# Mutating a nanobody against a VapC family toxin

The target was a type II toxin-antitoxin system VapC family toxin from Verrucomicrobiae.

Target sequence: MKVLVDSHIAVWWLDDPSRLSQRAREVIADPANEVFLSAATVWELGLKIAKGKLLMPVDFTDVLREDGFSDLPITVDHANASIHLPRHHGDPFDRLLIAQAIVDDLVLITRDAAMFEYELALLKG

Starting nanobody, numbered sequentially along the chain: QVQLVESGGGLVQAGGSLRLSCAASGRTGSIYVMGWFRQAQGKEREFVATIYYNNDRIYYTNSVKGRFTISRDDATNTVYLQMNSLKPEDTAIYYCAAQGISIDFDPEDPNNYNYWGQGTQVTVSS

Predicted complex (target, then binder):
Amino acid sequence: MKVLVDSHIAVWWLDDPSRLSQRAREVIADPANEVFLSAATVWELGLKIAKGKLLMPVDFTDVLREDGFSDLPITVDHANASIHLPRHHGDPFDRLLIAQAIVDDLVLITRDAAMFEYELALLKG
Amino acid sequence: QVQLVESGGGLVQAGGSLRLSCAASGRTGSIYVMGWFRQAQGKEREFVATIYYNNDRIYYTNSVKGRFTISRDDATNTVYLQMNSLKPEDTAIYYCAAQGISIDFDPEDPNNYNYWGQGTQVTVSS
């Protein structure tokens, strides 16, 4: 399956995967699955590190790539789709993730209850 | 595991100076911040200073700004607190603290730190 992780799922995978649900751990760990890291997530985490609100390795993108995560760029279609989302969620990073998951037919792994208000494939993280 | 050992506490006259040290050992590569808290008798543990390892970001509580300086030696995994112009109100047990990966980190909140030293007493007489 093709999955997209949100920022909290990515950090928990790096810190302590036992904080993830069993199903999320199994999906991310299975080499038969494609696990994507969005450019939106890299940007969000990088901003939080710069502000001192997030403590983690500054090379976290390379660490996740070594764990088998694939890059997911932001396209114009993703950006346009995010503009037209219903207003269940106001965070622009999370809106981009929802849009990417819809446009690219990805299963979004998250614990954020607001994301379950949208019509997309979700896996509770 | 990470162990923290403070040293440098003692008795000093008001206006004097002390330098505290905190040596980290064990899995020190997973530490991203170190700092100092203090606890006066009968009071809550309070934030003093914190230094980030990924950058040179430093925070001080307002009552110590201009008098205390936090610094680090990466080669020895040691953090220092230079305390100048000491006042009787600075009398407390000083604790070293450290934290690894953290999502919503507040350097001033002691509950955001998982690693603690045993503390070193600083007494400032008038």

All structures, and every judgment of whether a mutation helped, hurt or preserved binding, were computed rather than measured.

## Trial 1: Phe105 to Ile

Phe105, in the binder's CDR3, lay against target Leu55 and shared a backbone hydrogen bond with target Lys53. The Ile variant was predicted to be strongly affinity-lowering and was dropped.

No reliable bound structure emerged. Ile has the same backbone groups as Phe, so the side chain was the likely cause: a shorter, beta-branched residue may have covered Leu55 poorly or distorted the loop.

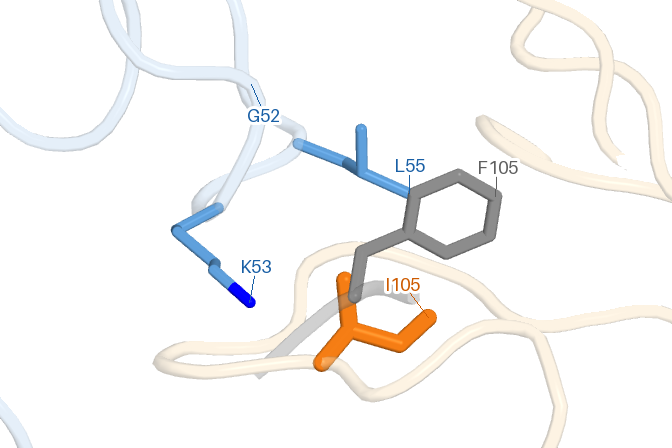
Phe105 to Ile beside target Gly52, Lys53 and Leu55, with the old side chain gray, the new one orange and the target residues blue. The close-ups each come from a single predicted structure, whose polar contacts are dashed; the description keeps to bonds found in a majority of the models.

## Trial 2: Tyr52 to Thr

The binder's Tyr52, in CDR2, hydrogen-bonded to the backbone of target Gly52 and rested against both that glycine and target Leu55. Predicted affinity after the mutation to Thr stood far below that of the parent sequence, so Tyr stayed.

The variant could not be placed on the target with confidence. Thr also carries a hydroxyl, but it probably lacked both the reach for that bond and the broad surface of a ring.

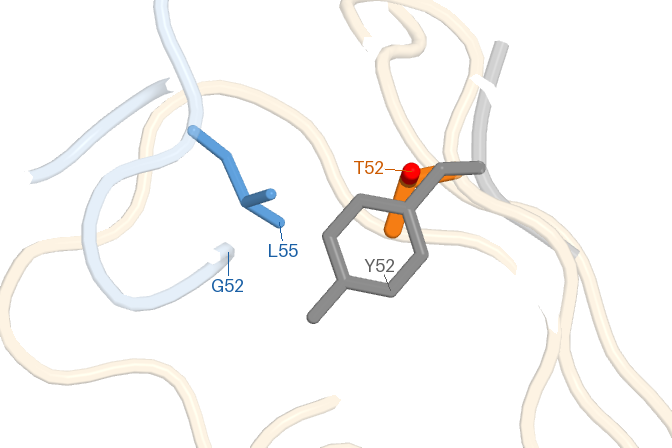
Binder Tyr52 to Thr, with target Gly52 and Leu55.

## Trial 3: Tyr32 to Ile

In CDR1, Tyr32 touched the target's Leu55, Met56 and Pro57. Introducing Ile kept the modelled affinity about the same, and the parent sequence was retained.

Ile32 met the same partners. This nonpolar stretch of target loop apparently needed neither an aromatic ring nor a hydroxyl at this position.

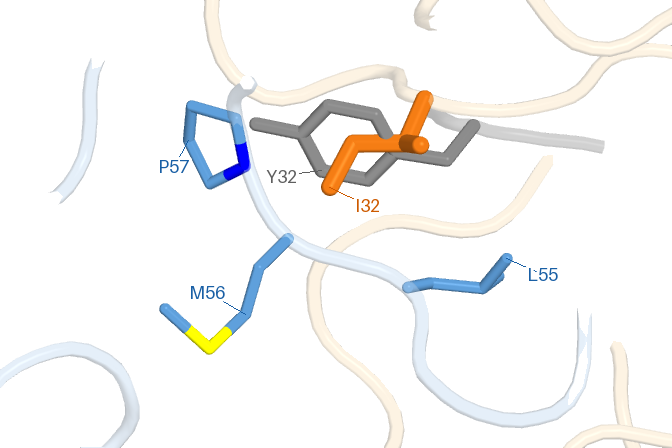
Tyr32 to Ile, with target Leu55, Met56 and Pro57.

## Trial 4: Arg57 to Lys

Arg57 of CDR2 hydrogen-bonded to the backbone of target Ala50 and leaned on target Lys51, at the end of a helix. For the Lys variant, the computed strength of binding persisted, and the mutation was not adopted.

Lys57 kept the positive charge but made no lasting contact with the target. That suggested the arginine's interactions had been worth little overall.

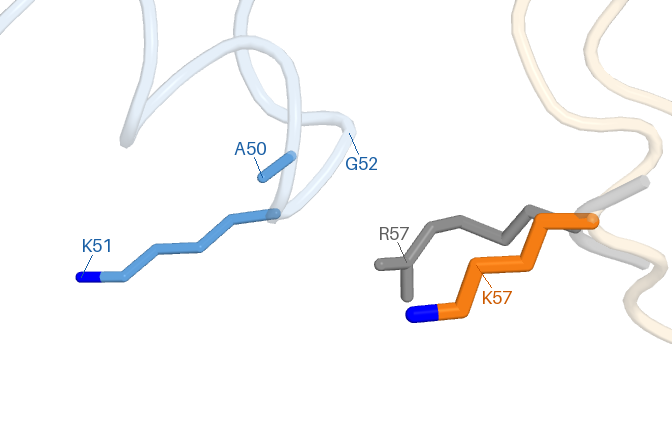
Arg57 to Lys, with target Ala50, Lys51 and Gly52.

## Trial 5: Val33 to Pro

Val33 in CDR1 was another binder residue in contact with target Leu55. The Pro variant was classed as sharply affinity-lowering in the predictions and was discarded.

There was no trustworthy complex to inspect. Proline restricts the backbone and lacks an amide hydrogen, so it may have disturbed the shape of CDR1 as well as the local packing.

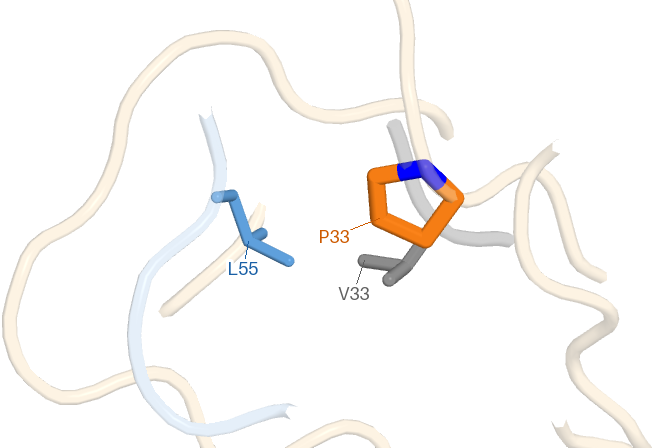
Val33 to Pro, with target Leu55.

## Trial 6: Ile101 to Tyr

Ile101 of CDR3 sat against target Asp15, Met56 and Pro57. With Tyr in its place, expected affinity fell below that of the parent sequence, which remained in use.

Tyr101 kept those contacts and also reached target Leu14, but binder Ile103 lost its contact with target Trp12. The larger ring may have nudged CDR3 aside, gaining surface at a neighbour's expense.

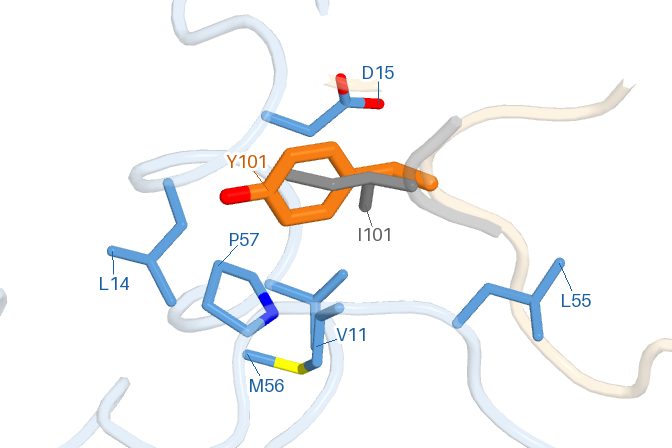
Ile101 to Tyr, with target residues including Leu14, Asp15, Met56 and Pro57.

## Trial 7: Tyr32 to Leu and Ile103 to Met

Binder Tyr32 covered target Leu55, Met56 and Pro57, while Ile103 in CDR3 touched the target's helical residues His8, Val11 and Trp12. Introducing Leu32 and Met103 together raised the predicted affinity, and this variant became the parent sequence.

Leu32 kept the tyrosine's partners. Met103 still met target His8 and Val11, but exchanged Trp12 for Leu54. Flexible, unbranched methionine may have fitted better between the target's helix and loop, although neither mutation was tested alone, so the credit could not be assigned.

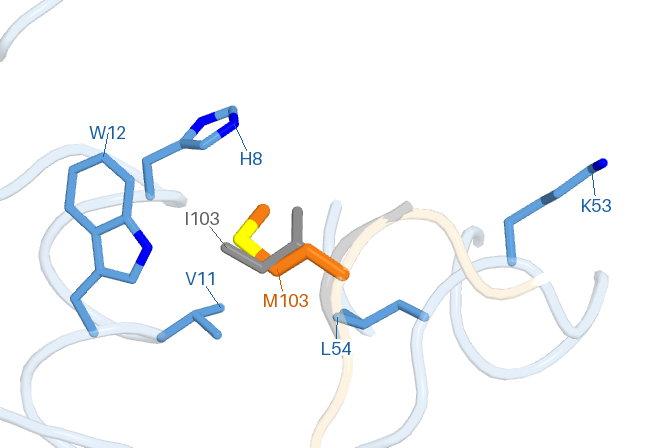
Ile103 to Met, with target His8, Val11, Trp12, Lys53 and Leu54.

## Trial 8: Gly100 to Ser

Gly100 in CDR3 only grazed target Leu55. For the Ser variant, modelled binding strength held steady, and Gly was kept.

Ser100 was just as marginal a contact. The position seemed to have room for a small side chain without offering it anything useful to do.

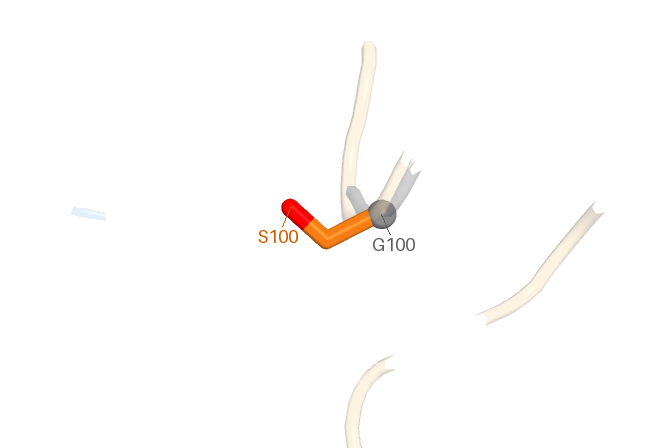
Gly100 to Ser, with no target residue near enough to be drawn.

## Trial 9: Ser102 to Glu and Phe105 to Leu

Both CDR3 residues touched target Leu55, and their backbones hydrogen-bonded to the target's backbone, Ser102 at Leu55 and Phe105 at Lys53. The variant carrying Glu102 and Leu105 was predicted to be severely affinity-lowering and was rejected.

It gave no dependable binding geometry. Losing the phenyl ring was a plausible cause, given trial 1, but placing a negative charge beside the target's leucine could also have contributed.

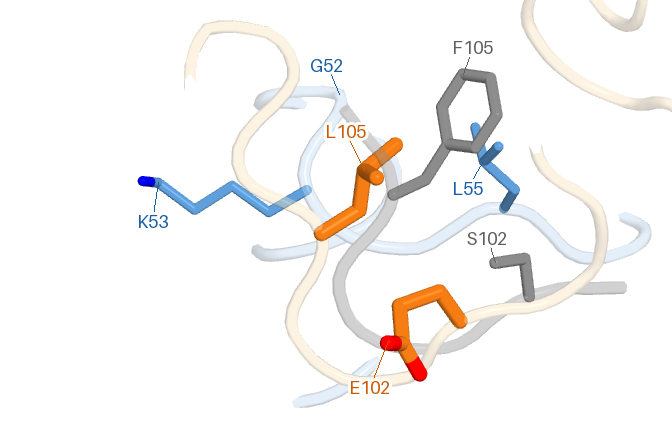
Ser102 to Glu and Phe105 to Leu, with target Gly52, Lys53 and Leu55.

## Trial 10: Asn112 to Ser

Asn112, late in CDR3, had no consistent contact with the target. Computed affinity after the mutation to Ser stood level with that of the parent sequence, so it was not carried forward.

Ser112 likewise stayed off the target. Binder Met103 lost its contact with target Leu54, which hinted that this particular contact was not essential.

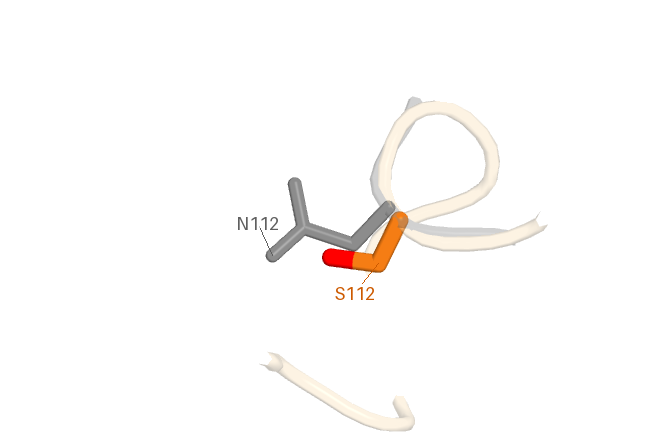
Asn112 to Ser, with no target residue close enough to appear.

## Trial 11: Leu32 to Val

The binder's Leu32 spanned target Leu55, Met56 and Pro57. Introducing Val lowered the predicted affinity, and Leu stayed.

Val32 still touched Leu55 and Met56 but no longer reached Pro57. Tyr, Ile and Leu had all reached that proline, so valine was probably too short.

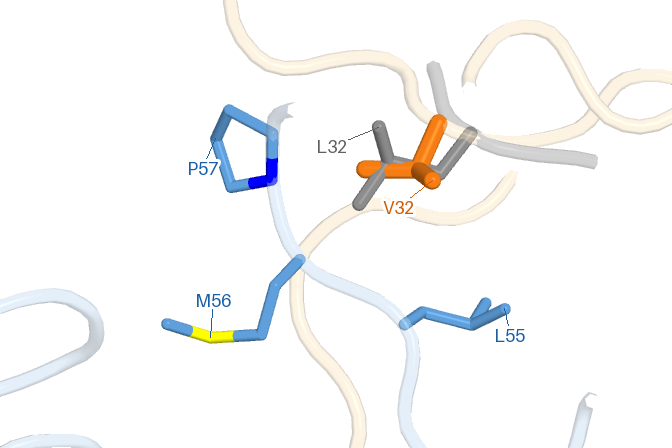
Leu32 to Val, with target Leu55, Met56 and Pro57.

## Trial 12: Arg57 to Leu

In the current parent sequence, binder Arg57 hydrogen-bonded to the backbones of target Ala50 and Lys51 and lay against the latter. For the Leu variant, the expected strength of binding grew, making it the new parent sequence.

Leu57 only brushed target Ala50, Lys51 and Gly52, but binder Asn55 gained a hydrogen bond to the backbone of target Ile49. Meanwhile, binder Asn54, Ile101 and Met103 lost contact with target Val58, Met56 and Leu54, respectively.

These mixed changes did not clearly explain the gain. CDR2 may have settled more favorably, or removing a positive charge near target Lys51 may have helped, which would fit the neutral result with Lys in trial 4.

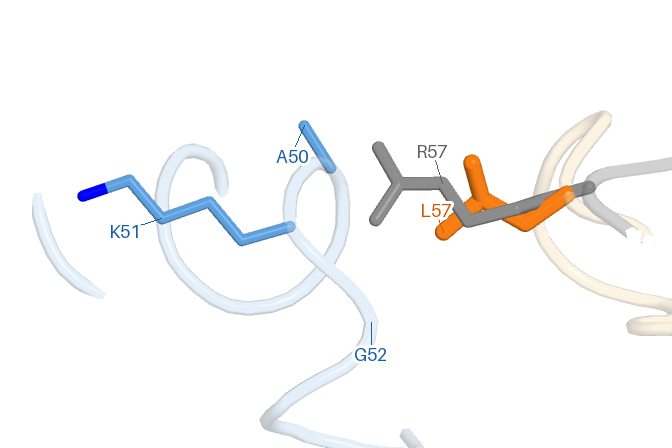
Arg57 to Leu, with target Ala50, Lys51 and Gly52.

## Trial 13: Asn54 to Ser

Asn54 of CDR2 hydrogen-bonded to the backbone of target Met56. The Ser variant was predicted to be affinity-preserving, and the parent sequence kept Asn.

Ser54 lost the bond and made only glancing contact with target Ile49, Met56 and Val58. The bond apparently added little, perhaps because water could satisfy the same groups.

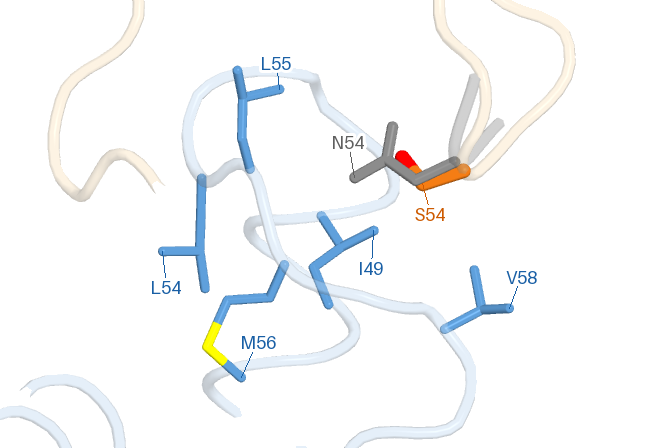
Binder Asn54 to Ser, with target residues including Ile49, Met56 and Val58.

## Trial 14: Ser102 to Leu

Binder Ser102 rested on target Leu55, with a hydrogen bond joining their backbones. Introducing Leu raised the modelled affinity, and the mutation entered the parent sequence.

Leu102 preserved both interactions, while neighbouring Met103 picked up target Trp12 and Leu54. A nonpolar side chain probably suited the target's Leu55 better than a hydroxyl did, and it may have helped seat the methionine.

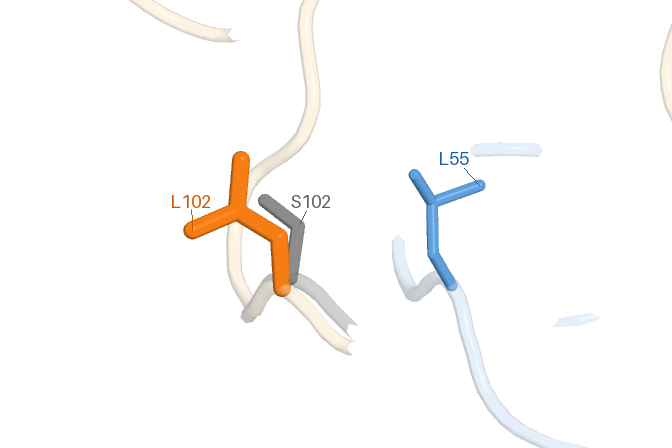
Ser102 to Leu, with target Leu55.

## Trial 15: Ile101 to Arg and Phe105 to Arg

Binder Ile101 now touched target Asp15 and Pro57, and Phe105 still lay on target Leu55 with its backbone bonded to target Lys53. With Arg at both positions, predicted affinity stood far below that of the parent sequence, and the pair was discarded.

No convincing bound arrangement was found. Arg101 could in principle have paired with target Asp15, but the mutations placed charges against a largely nonpolar surface and again removed the phenyl ring. Their separate effects could not be told apart.

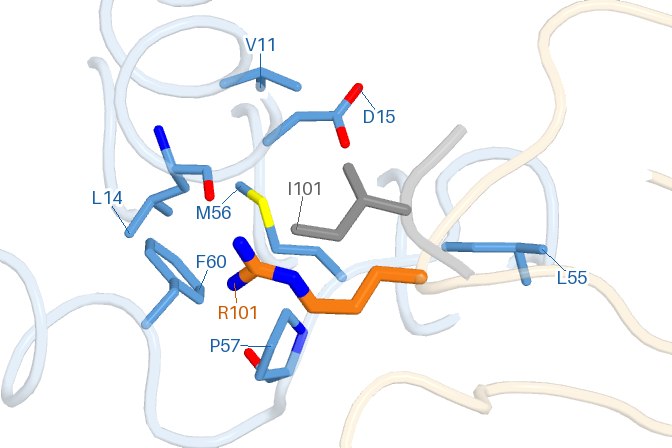
Ile101 to Arg, overlaid on the parent's pose, with target residues including Leu14, Asp15, Met56 and Pro57.

## The final design and what the target wants

The best design carried Tyr32 to Leu, Arg57 to Leu, Ser102 to Leu and Ile103 to Met. It was predicted to bind far better than the starting nanobody, with a confidently modelled interface.

Final sequence: QVQLVESGGGLVQAGGSLRLSCAASGRTGSILVMGWFRQAQGKEREFVATIYYNNDLIYYTNSVKGRFTISRDDATNTVYLQMNSLKPEDTAIYYCAAQGILMDFDPEDPNNYNYWGQGTQVTVSS

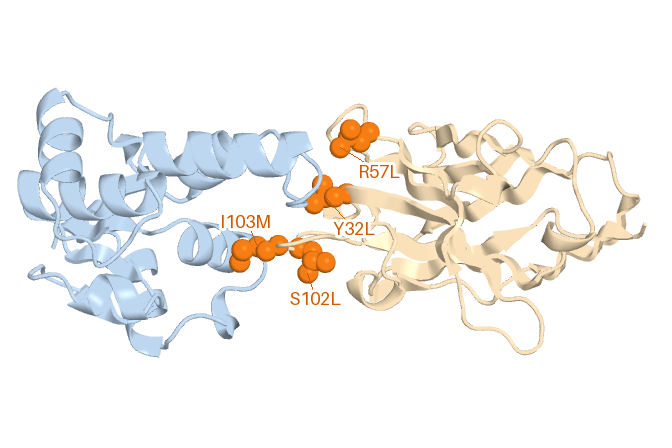
The whole final complex, with the target pale blue, the binder pale orange and the side chains that differ from the start as orange spheres.

The predictions favored a largely hydrophobic enclosure around target Leu55, formed by binder Leu32, Val33, Tyr52, Gln99, Leu102 and Phe105. Hydrogen bonds to the target's backbone accompanied it: binder Tyr52 to Gly52, Asn55 to Ile49, Leu102 to Leu55, and both Asp104 and Phe105 to Lys53.

On the binder, they favored keeping aromatic Tyr52 and Phe105, along with Val33 and Ile101. Position 32 needed a hydrophobic side chain long enough to reach target Pro57, and Leu was preferred at 57 and 102. Met103 lay between the target's helix and loop, though its benefit was seen only together with Leu32. Positions 54, 100 and 112 tolerated Ser without gain.

The predictions argued against proline at 33, a short side chain at 32 or 52, a bulky ring at 101, and every variant that replaced Phe105. Charged residues at 101 and 102 also looked risky, but were tried only alongside the loss of that phenylalanine.